User: Which surface of the archaeal DUF302 domain-containing protein does this nanobody cover?

Target: MKVEEIISKFGFDQTVEFLERSVDENGLKTVSVINAQANLRKIGVETGGNKILEVFHPKLAKEVFDSDLRAGIVPPLRIYIYEENGTTHVETQNAAELFSEFNGLEELGRKVDGMLNSVIKSVK

Starting nanobody: EVQLVESGGGLVQAGESLRLSCAASGSIADATVGGWYRQPPGKQREGVAAITSKDFKLYAESVKGRFAISKANAKNTVYLQMNSLRPEDTAVYYCKVDTYSDSYWGQGTQVTVSS

Predicted structure:
């Protein structure tokens, strides 16, 4: 699986806040947030910051469904933010790759990758 | 295509203020994000502040409450007001402007804060 990865020039909390805003400003919606640090703390495990933003948009989902209902398993796409050794990392899934196994979704996949890359370069 | 020129840096005493300006040579009407970054002596470049086209503002924790980012689209300029300066704010400050397809950087301006 291909991922796009960058190092954020901001701290973890600032990166998450800015990326959530950038998602909205780039034509996507944050559907859910997974806070693994908080989840692991519930079982007594301490970690650095660790969050996943799950993003897409209903209009894009309609295009996916119209092309190939089996591809409905692909959205939402994930933006993964984590701390390692004082550094904040950001990774995204590659939408074109994930959609490549389904009919008629190559151009949509590239469009979504453009949106995701525009989001993450904002902290790069 | 777009060239960014920073100005307003210099040598100041701790506690003083400076205002940095970043003038773009062309239109930045399609800019999605404007930002200020700094590179302290012997360290990697780090983010200081960013502002979106819809005026959402973000600050590094170390400068929050002391620095203020703003923009004047009519002047194709991004600003950084730096108040209550500290010696650890000493760095080369760089302007960055992002569009959907590209990112542009200025050449940098030196800010030195003496104790």

Model: It covers two helical stretches of the target, Q14 to N26 and K111 to V123, plus loop residues K9, F10 and K124. The target's F10 and F18 offer aromatic surface among charged side chains such as E17, R21, E25 and K121. Every structure and binding outcome here is computed, not measured. Numbering runs sequentially along each chain, without an antibody scheme.

User: The binder's D98, in CDR3, rests against target K121. If we introduce D98→T, should we expect an improvement?

Model: No, expect a steep decline. No reliable bound arrangement emerges. Threonine removes a negative charge beside the lysine and branches close to the backbone, and either could matter.

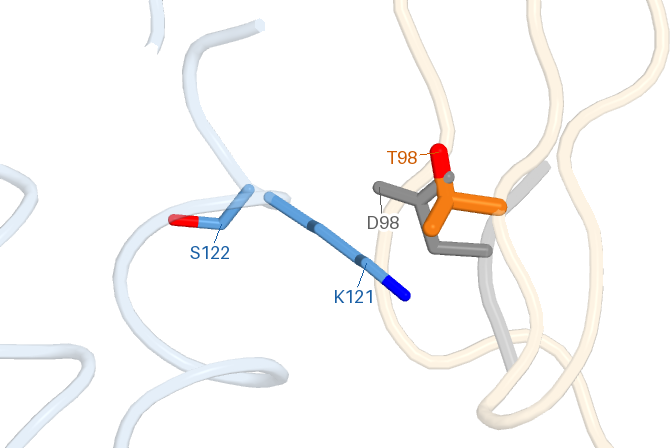
D98→T near target K121 and S122, with the old side chain gray, the new one orange and target residues blue. Dashes in these pictures mark polar contacts in a single prediction; the discussion ignores those that don't recur across predictions.

User: True or false: D98→N, at that same contact with target K121, makes a weaker binder.

Model: True, it is predicted to be weaker. Asparagine hydrogen-bonds to the backbone of K121. Since it has nearly aspartate's shape, the missing charge is the likely cost.

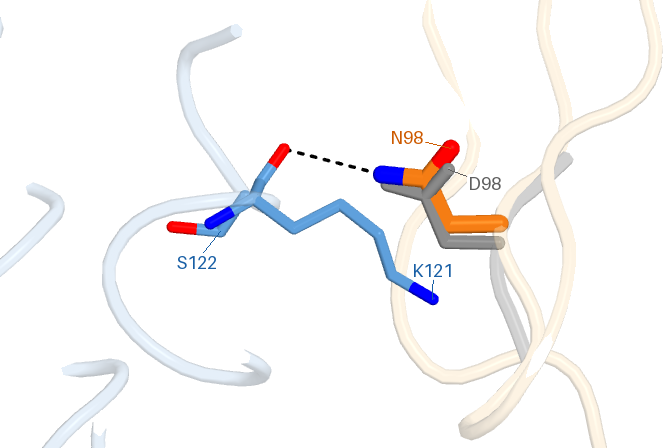
D98→N beside target K121 and S122.

User: Binder V33 in CDR1 touches target F18, F56 in CDR2 lies against E17, F18 and R21, and Y100 in CDR3 meets M115, S118 and K121. Is V33→N + F56→H + Y100→K beneficial, detrimental or neutral?

Model: Detrimental, by prediction. N33 only grazes the target, H56 keeps just R21, and K100 keeps just a backbone hydrogen bond to K121. Binder K54 also loses its packing on E25. Reduced nonpolar contact probably hurts, though no single replacement can be blamed.

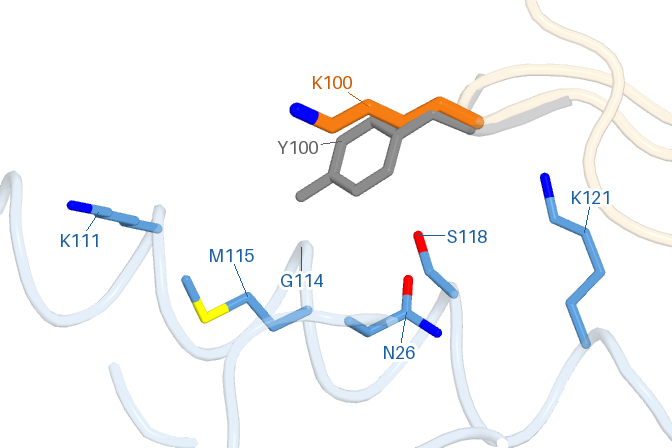
Y100→K with target M115, S118 and K121.

User: Binder K54 in CDR2 leans on target E25. What's the binding outcome of K54→S?

Model: A predicted reduction. Serine hydrogen-bonds to E25, but that apparently does not make up for losing a long, positive side chain beside the acid.

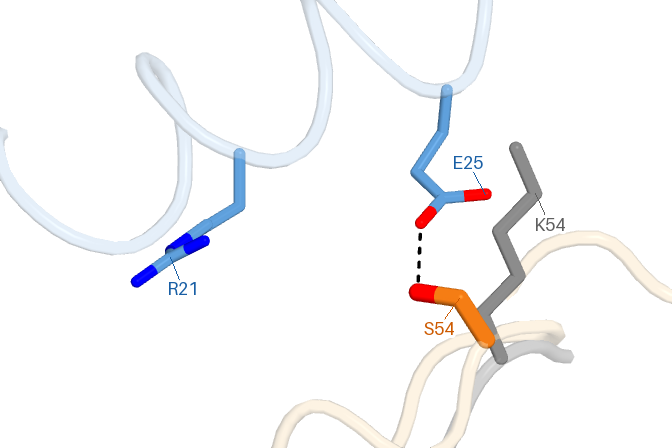
K54→S near target R21 and E25.

User: Binder F56 covers target E17, F18 and R21, while D98 presses on K121 and S101 brushes it. How's binding affected by F56→Y + D98→E + S101→N?

Model: Negatively, in the prediction. Y56 adds a hydrogen bond to E17, E98 forms a salt bridge with K121, and N101 stays marginal. However, binder D102 loses its backbone hydrogen bond to K121. The longer glutamate may displace the loop, although this step doesn't isolate it.

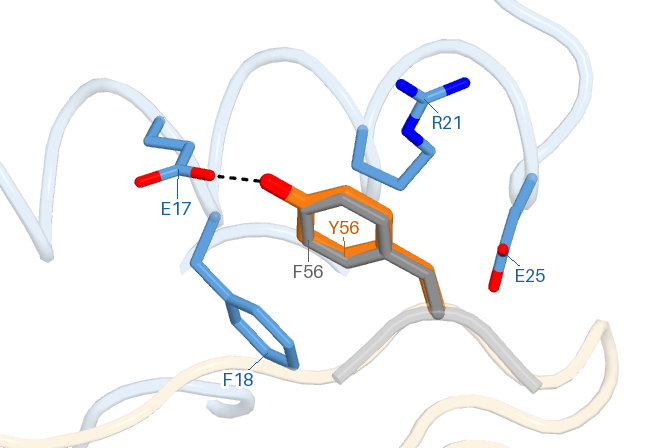
F56→Y with target E17, F18 and R21.

User: Binder V33 sits against target F18. Should we expect V33→P to improve things?

Model: No, expect a large decline, with no dependable placement on the target. Proline restricts the backbone and removes its amide hydrogen, which may distort CDR1.

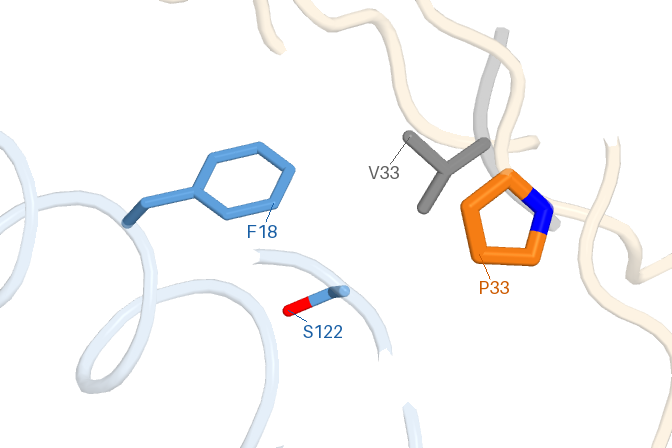
V33→P near target F18 and S122.

User: True or false: V33→A, at the same contact with target F18, weakens binding.

Model: False, predicted binding is stronger, and this becomes the best design so far. A33 only skims target S122, but in CDR2, S53 and the backbone of K54 gain hydrogen bonds to target E25. A smaller side chain may let that neighboring loop settle closer.

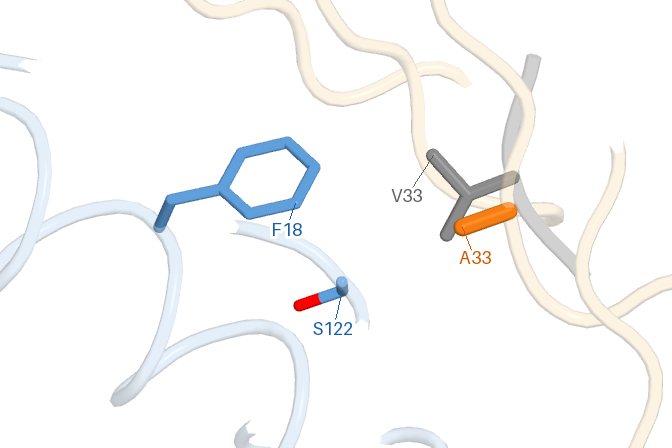
V33→A near target F18 and S122.

User: With A33 in place, binder T32 grazes target E25, N26 and S118, F56 covers E17, F18 and R21, and S101 brushes K121. Choose a label for T32→I + F56→W + S101→W: beneficial, detrimental or neutral.

Model: Detrimental, as modelled. I32 packs against S118 and K121, W56 keeps the same partners, and W101 hardly engages. Binder Y37 and D98 gain hydrogen bonds to target S122, but K54, Y100 and D102 lose theirs to E25, M115 and K121, respectively. The added bulk plausibly shifts the loops.

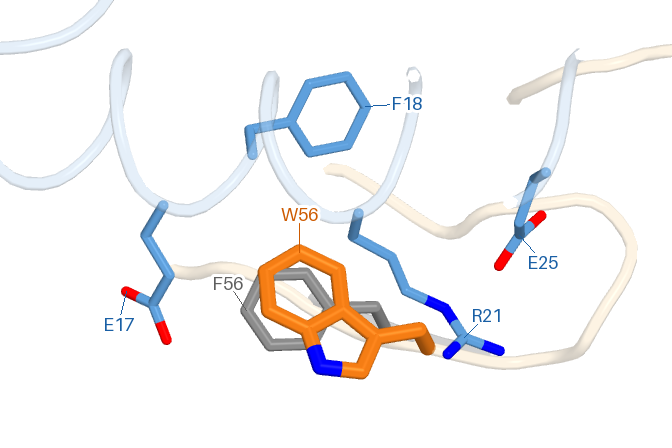
F56→W with target E17, F18 and R21.

User: Binder T52 in CDR2 touches target F18 and E25, hydrogen-bonding to the latter. What's the outcome of T52→S?

Model: No meaningful shift is predicted, so T52 stays. Serine loses the packing on E25 but keeps the hydrogen bond and the F18 contact, suggesting that the hydroxyl matters more than the methyl.

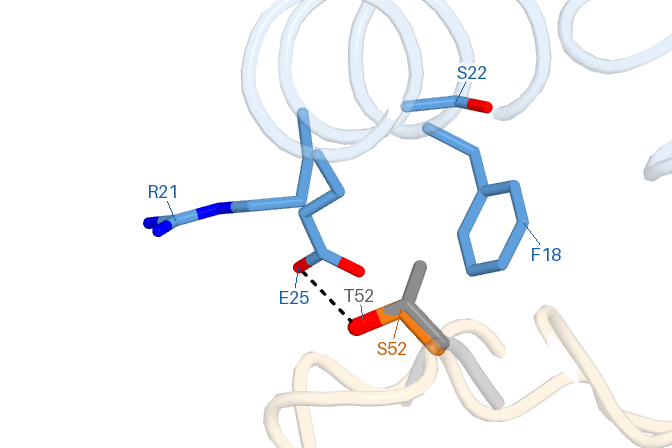
T52→S with target F18 and E25.

User: How's binding affected by F56→K, which replaces the ring lying across target E17, F18 and R21?

Model: Very negatively, according to the prediction, which finds no convincing complex. Lysine lacks a flat face to set against F18, and its charge may repel R21.

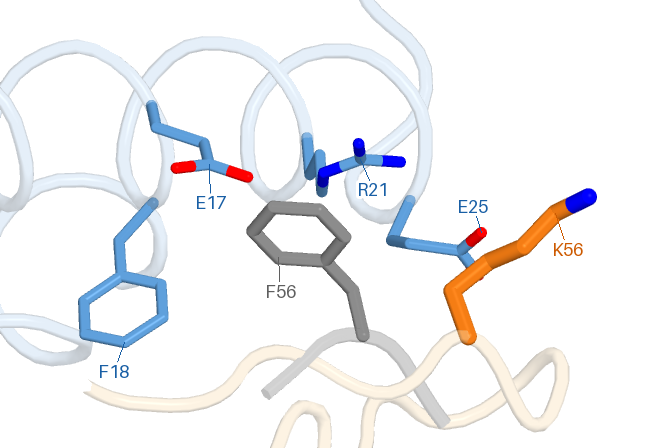
F56→K with target E17, F18 and R21.

User: Binder T32 lightly meets target E25, N26 and S118, F56 covers its usual patch, and Y100 now contacts K111, G114, M115 and K121. If we introduce T32→K + F56→E + Y100→Q, should the binder improve?

Model: No, expect a severe decline. The binder has no trustworthy pose from which to read contacts. Trading both aromatic rings for polar chains is a plausible cause, though K32 could contribute.

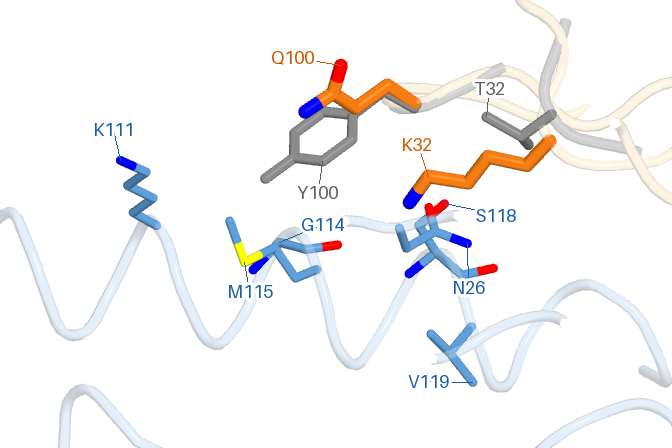
Y100→Q and T32→K laid onto the earlier design's pose, near target N26, M115 and S118.

User: Binder L58 in CDR2 nestles against target F10, Q14 and F18, while D98 and the backbone of D102 hold K121. True or false: L58→E + D98→G + D102→N makes a weaker binder.

Model: True, it is predicted to be much weaker, and its position becomes uncertain. These replacements put a charge at the aromatic patch and remove acids near K121, so both regions may suffer.

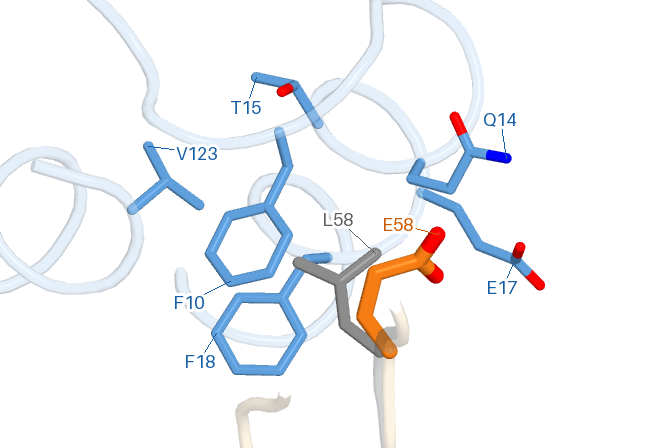
L58→E laid onto the earlier design's pose, near target F10, Q14 and F18.

User: Binder S103 in CDR3 makes only glancing contact with target K121. Is S103→T beneficial, detrimental or neutral?

Model: Beneficial, by prediction, so T103 joins A33 in the best design so far. Threonine touches K121 just as lightly, and the contacts don't explain the gain.

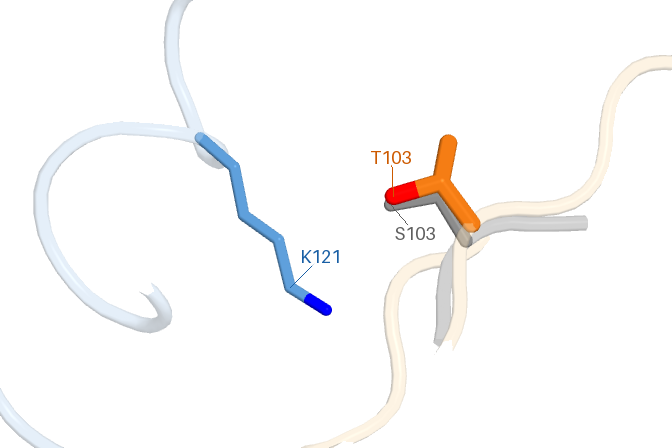
S103→T beside target K121.

User: Binder A33 skims target S122, I51 skims F18, and T52 engages F18 and E25. What's the binding outcome of A33→G + I51→M + T52→Q?

Model: A large predicted reduction, with no credible bound structure. Glycine may loosen CDR1, and glutamine may be too long where threonine and serine both fit, but the effects cannot be separated.

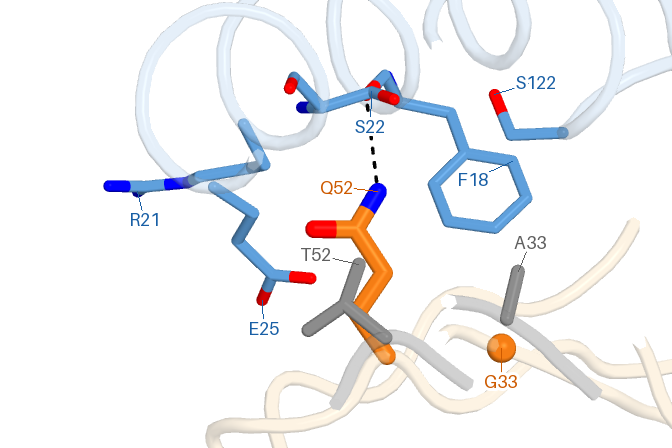
T52→Q and A33→G with target F18, E25 and S122.

User: Binder S53 hydrogen-bonds to target E25 through both backbone and side chain, while G34 and K57 have no consistent target contact. How's binding affected by G34→A + S53→K + K57→T?

Model: Positively, as modelled, and all three are carried forward. K53 keeps the backbone bond to E25, while A34 and T57 still lack a steady partner. A positive charge near E25 or better-supported loops might help, but the contacts alone don't account for it.

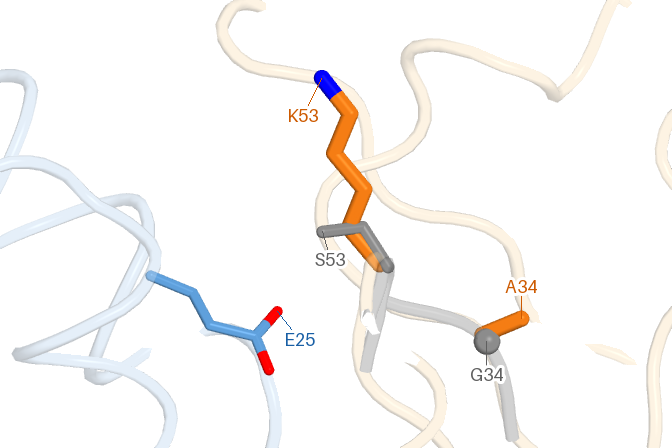
S53→K and G34→A with target E25.

User: Binder I51 grazes target F18, F56 covers E17, F18 and R21, and L58 meets F10, Q14 and F18. Should we expect I51→M + F56→I + L58→I to improve the binder?

Model: No, expect a sharp decline. M51 and I58 keep the same partners, but I56 reaches only R21, and binder A50 loses contact with F18. Poorer coverage of that target ring is a likely contributor.

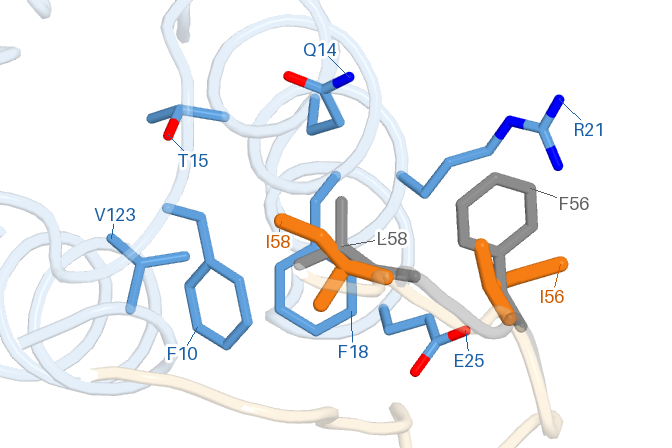
L58→I and F56→I with target F10, Q14, F18 and R21.

User: Binder K54 lies against target E25 and bonds to it through its backbone. True or false: K54→H weakens binding.

Model: True, predicted binding is far weaker. Histidine keeps both interactions. Elsewhere, binder A33 moves from target S122 to F18, L58 gains E17, and Y100 gains S118. Those contacts hardly explain the drop, but histidine is mostly neutral, so, as with serine, losing the positive charge may matter.

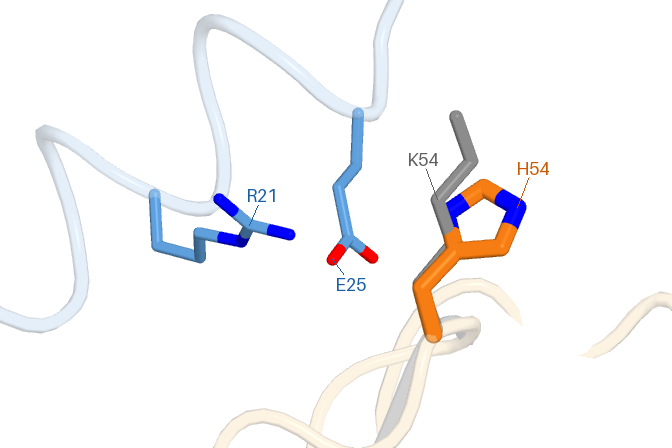
K54→H near target R21 and E25.

User: Binder I51 brushes target F18, F56 spans E17, F18 and R21, and D98 rests on K121. Choose a label for I51→V + F56→Y + D98→F: beneficial, detrimental or neutral.

Model: Strongly detrimental, in the prediction. V51 stays marginal, Y56 hydrogen-bonds to E17 but leaves F18, and F98 lies against S118, K121 and S122. Binder K96 and T99 lose their hydrogen bonds with K121. A bulky ring replacing the acid may disrupt that network, though the other replacements could share the blame.

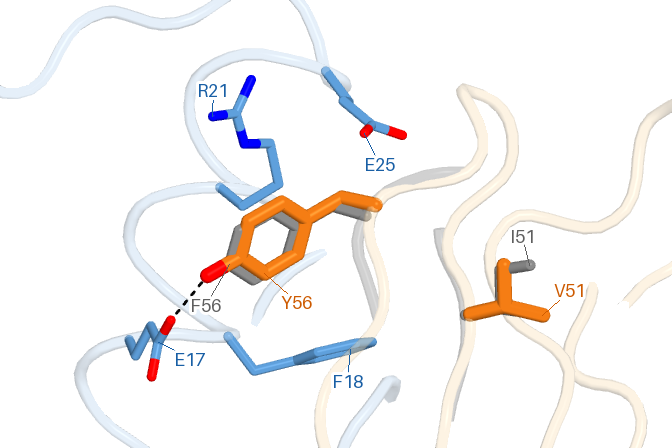
F56→Y and I51→V with target E17, F18 and R21.

User: Binder S101 scarcely reaches target K121. What's the outcome of S101→G?

Model: No meaningful shift is expected, and S101 stays. Glycine is equally peripheral, suggesting that the serine side chain contributes little.

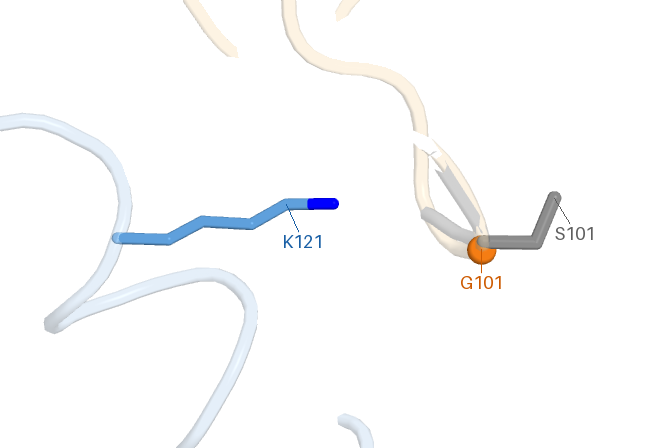
S101→G beside target K121.

User: Which design is best overall, and what does this target want from a binder?

Model: The best carries V33→A + G34→A + S53→K + K57→T + S103→T. It is predicted to bind far better than the start, with a confidently modelled interface.

Final nanobody: EVQLVESGGGLVQAGESLRLSCAASGSIADATAAGWYRQPPGKQREGVAAITKKDFTLYAESVKGRFAISKANAKNTVYLQMNSLRPEDTAVYYCKVDTYSDTYWGQGTQVTVSS

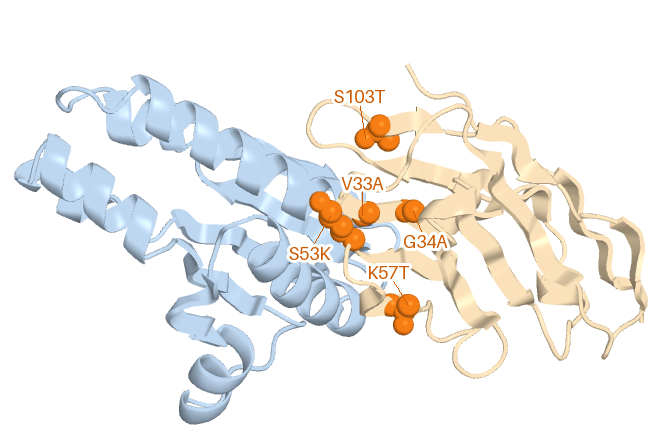
The whole final complex, with the target pale blue, the binder pale orange and side chains that differ from the start as orange spheres.

The predictions favor nonpolar cover for target F10 and F18, supplied by binder A50, L58 and F56, whose ring also spans target E17 and R21. Every step replacing F56 fares worse, although only lysine is tried alone. Framework residues Y37, G47 and E61 contact target K9, F10 and Q14, but are never varied.

Around target E25, they favor a small hydroxyl side chain at binder position 52, lysine at 54, and backbone hydrogen bonds from 53 and 54, with alanine at 33 nearby. Around target K121, they favor aspartate at binder position 98 and a CDR3 shape that preserves hydrogen bonds from K96 and the backbones of T99, Y100 and D102.

They argue against proline at binder position 33, lysine at 56, and removing the charge at 54 or 98. They also caution against adding bulk or new contacts at the expense of those backbone hydrogen bonds.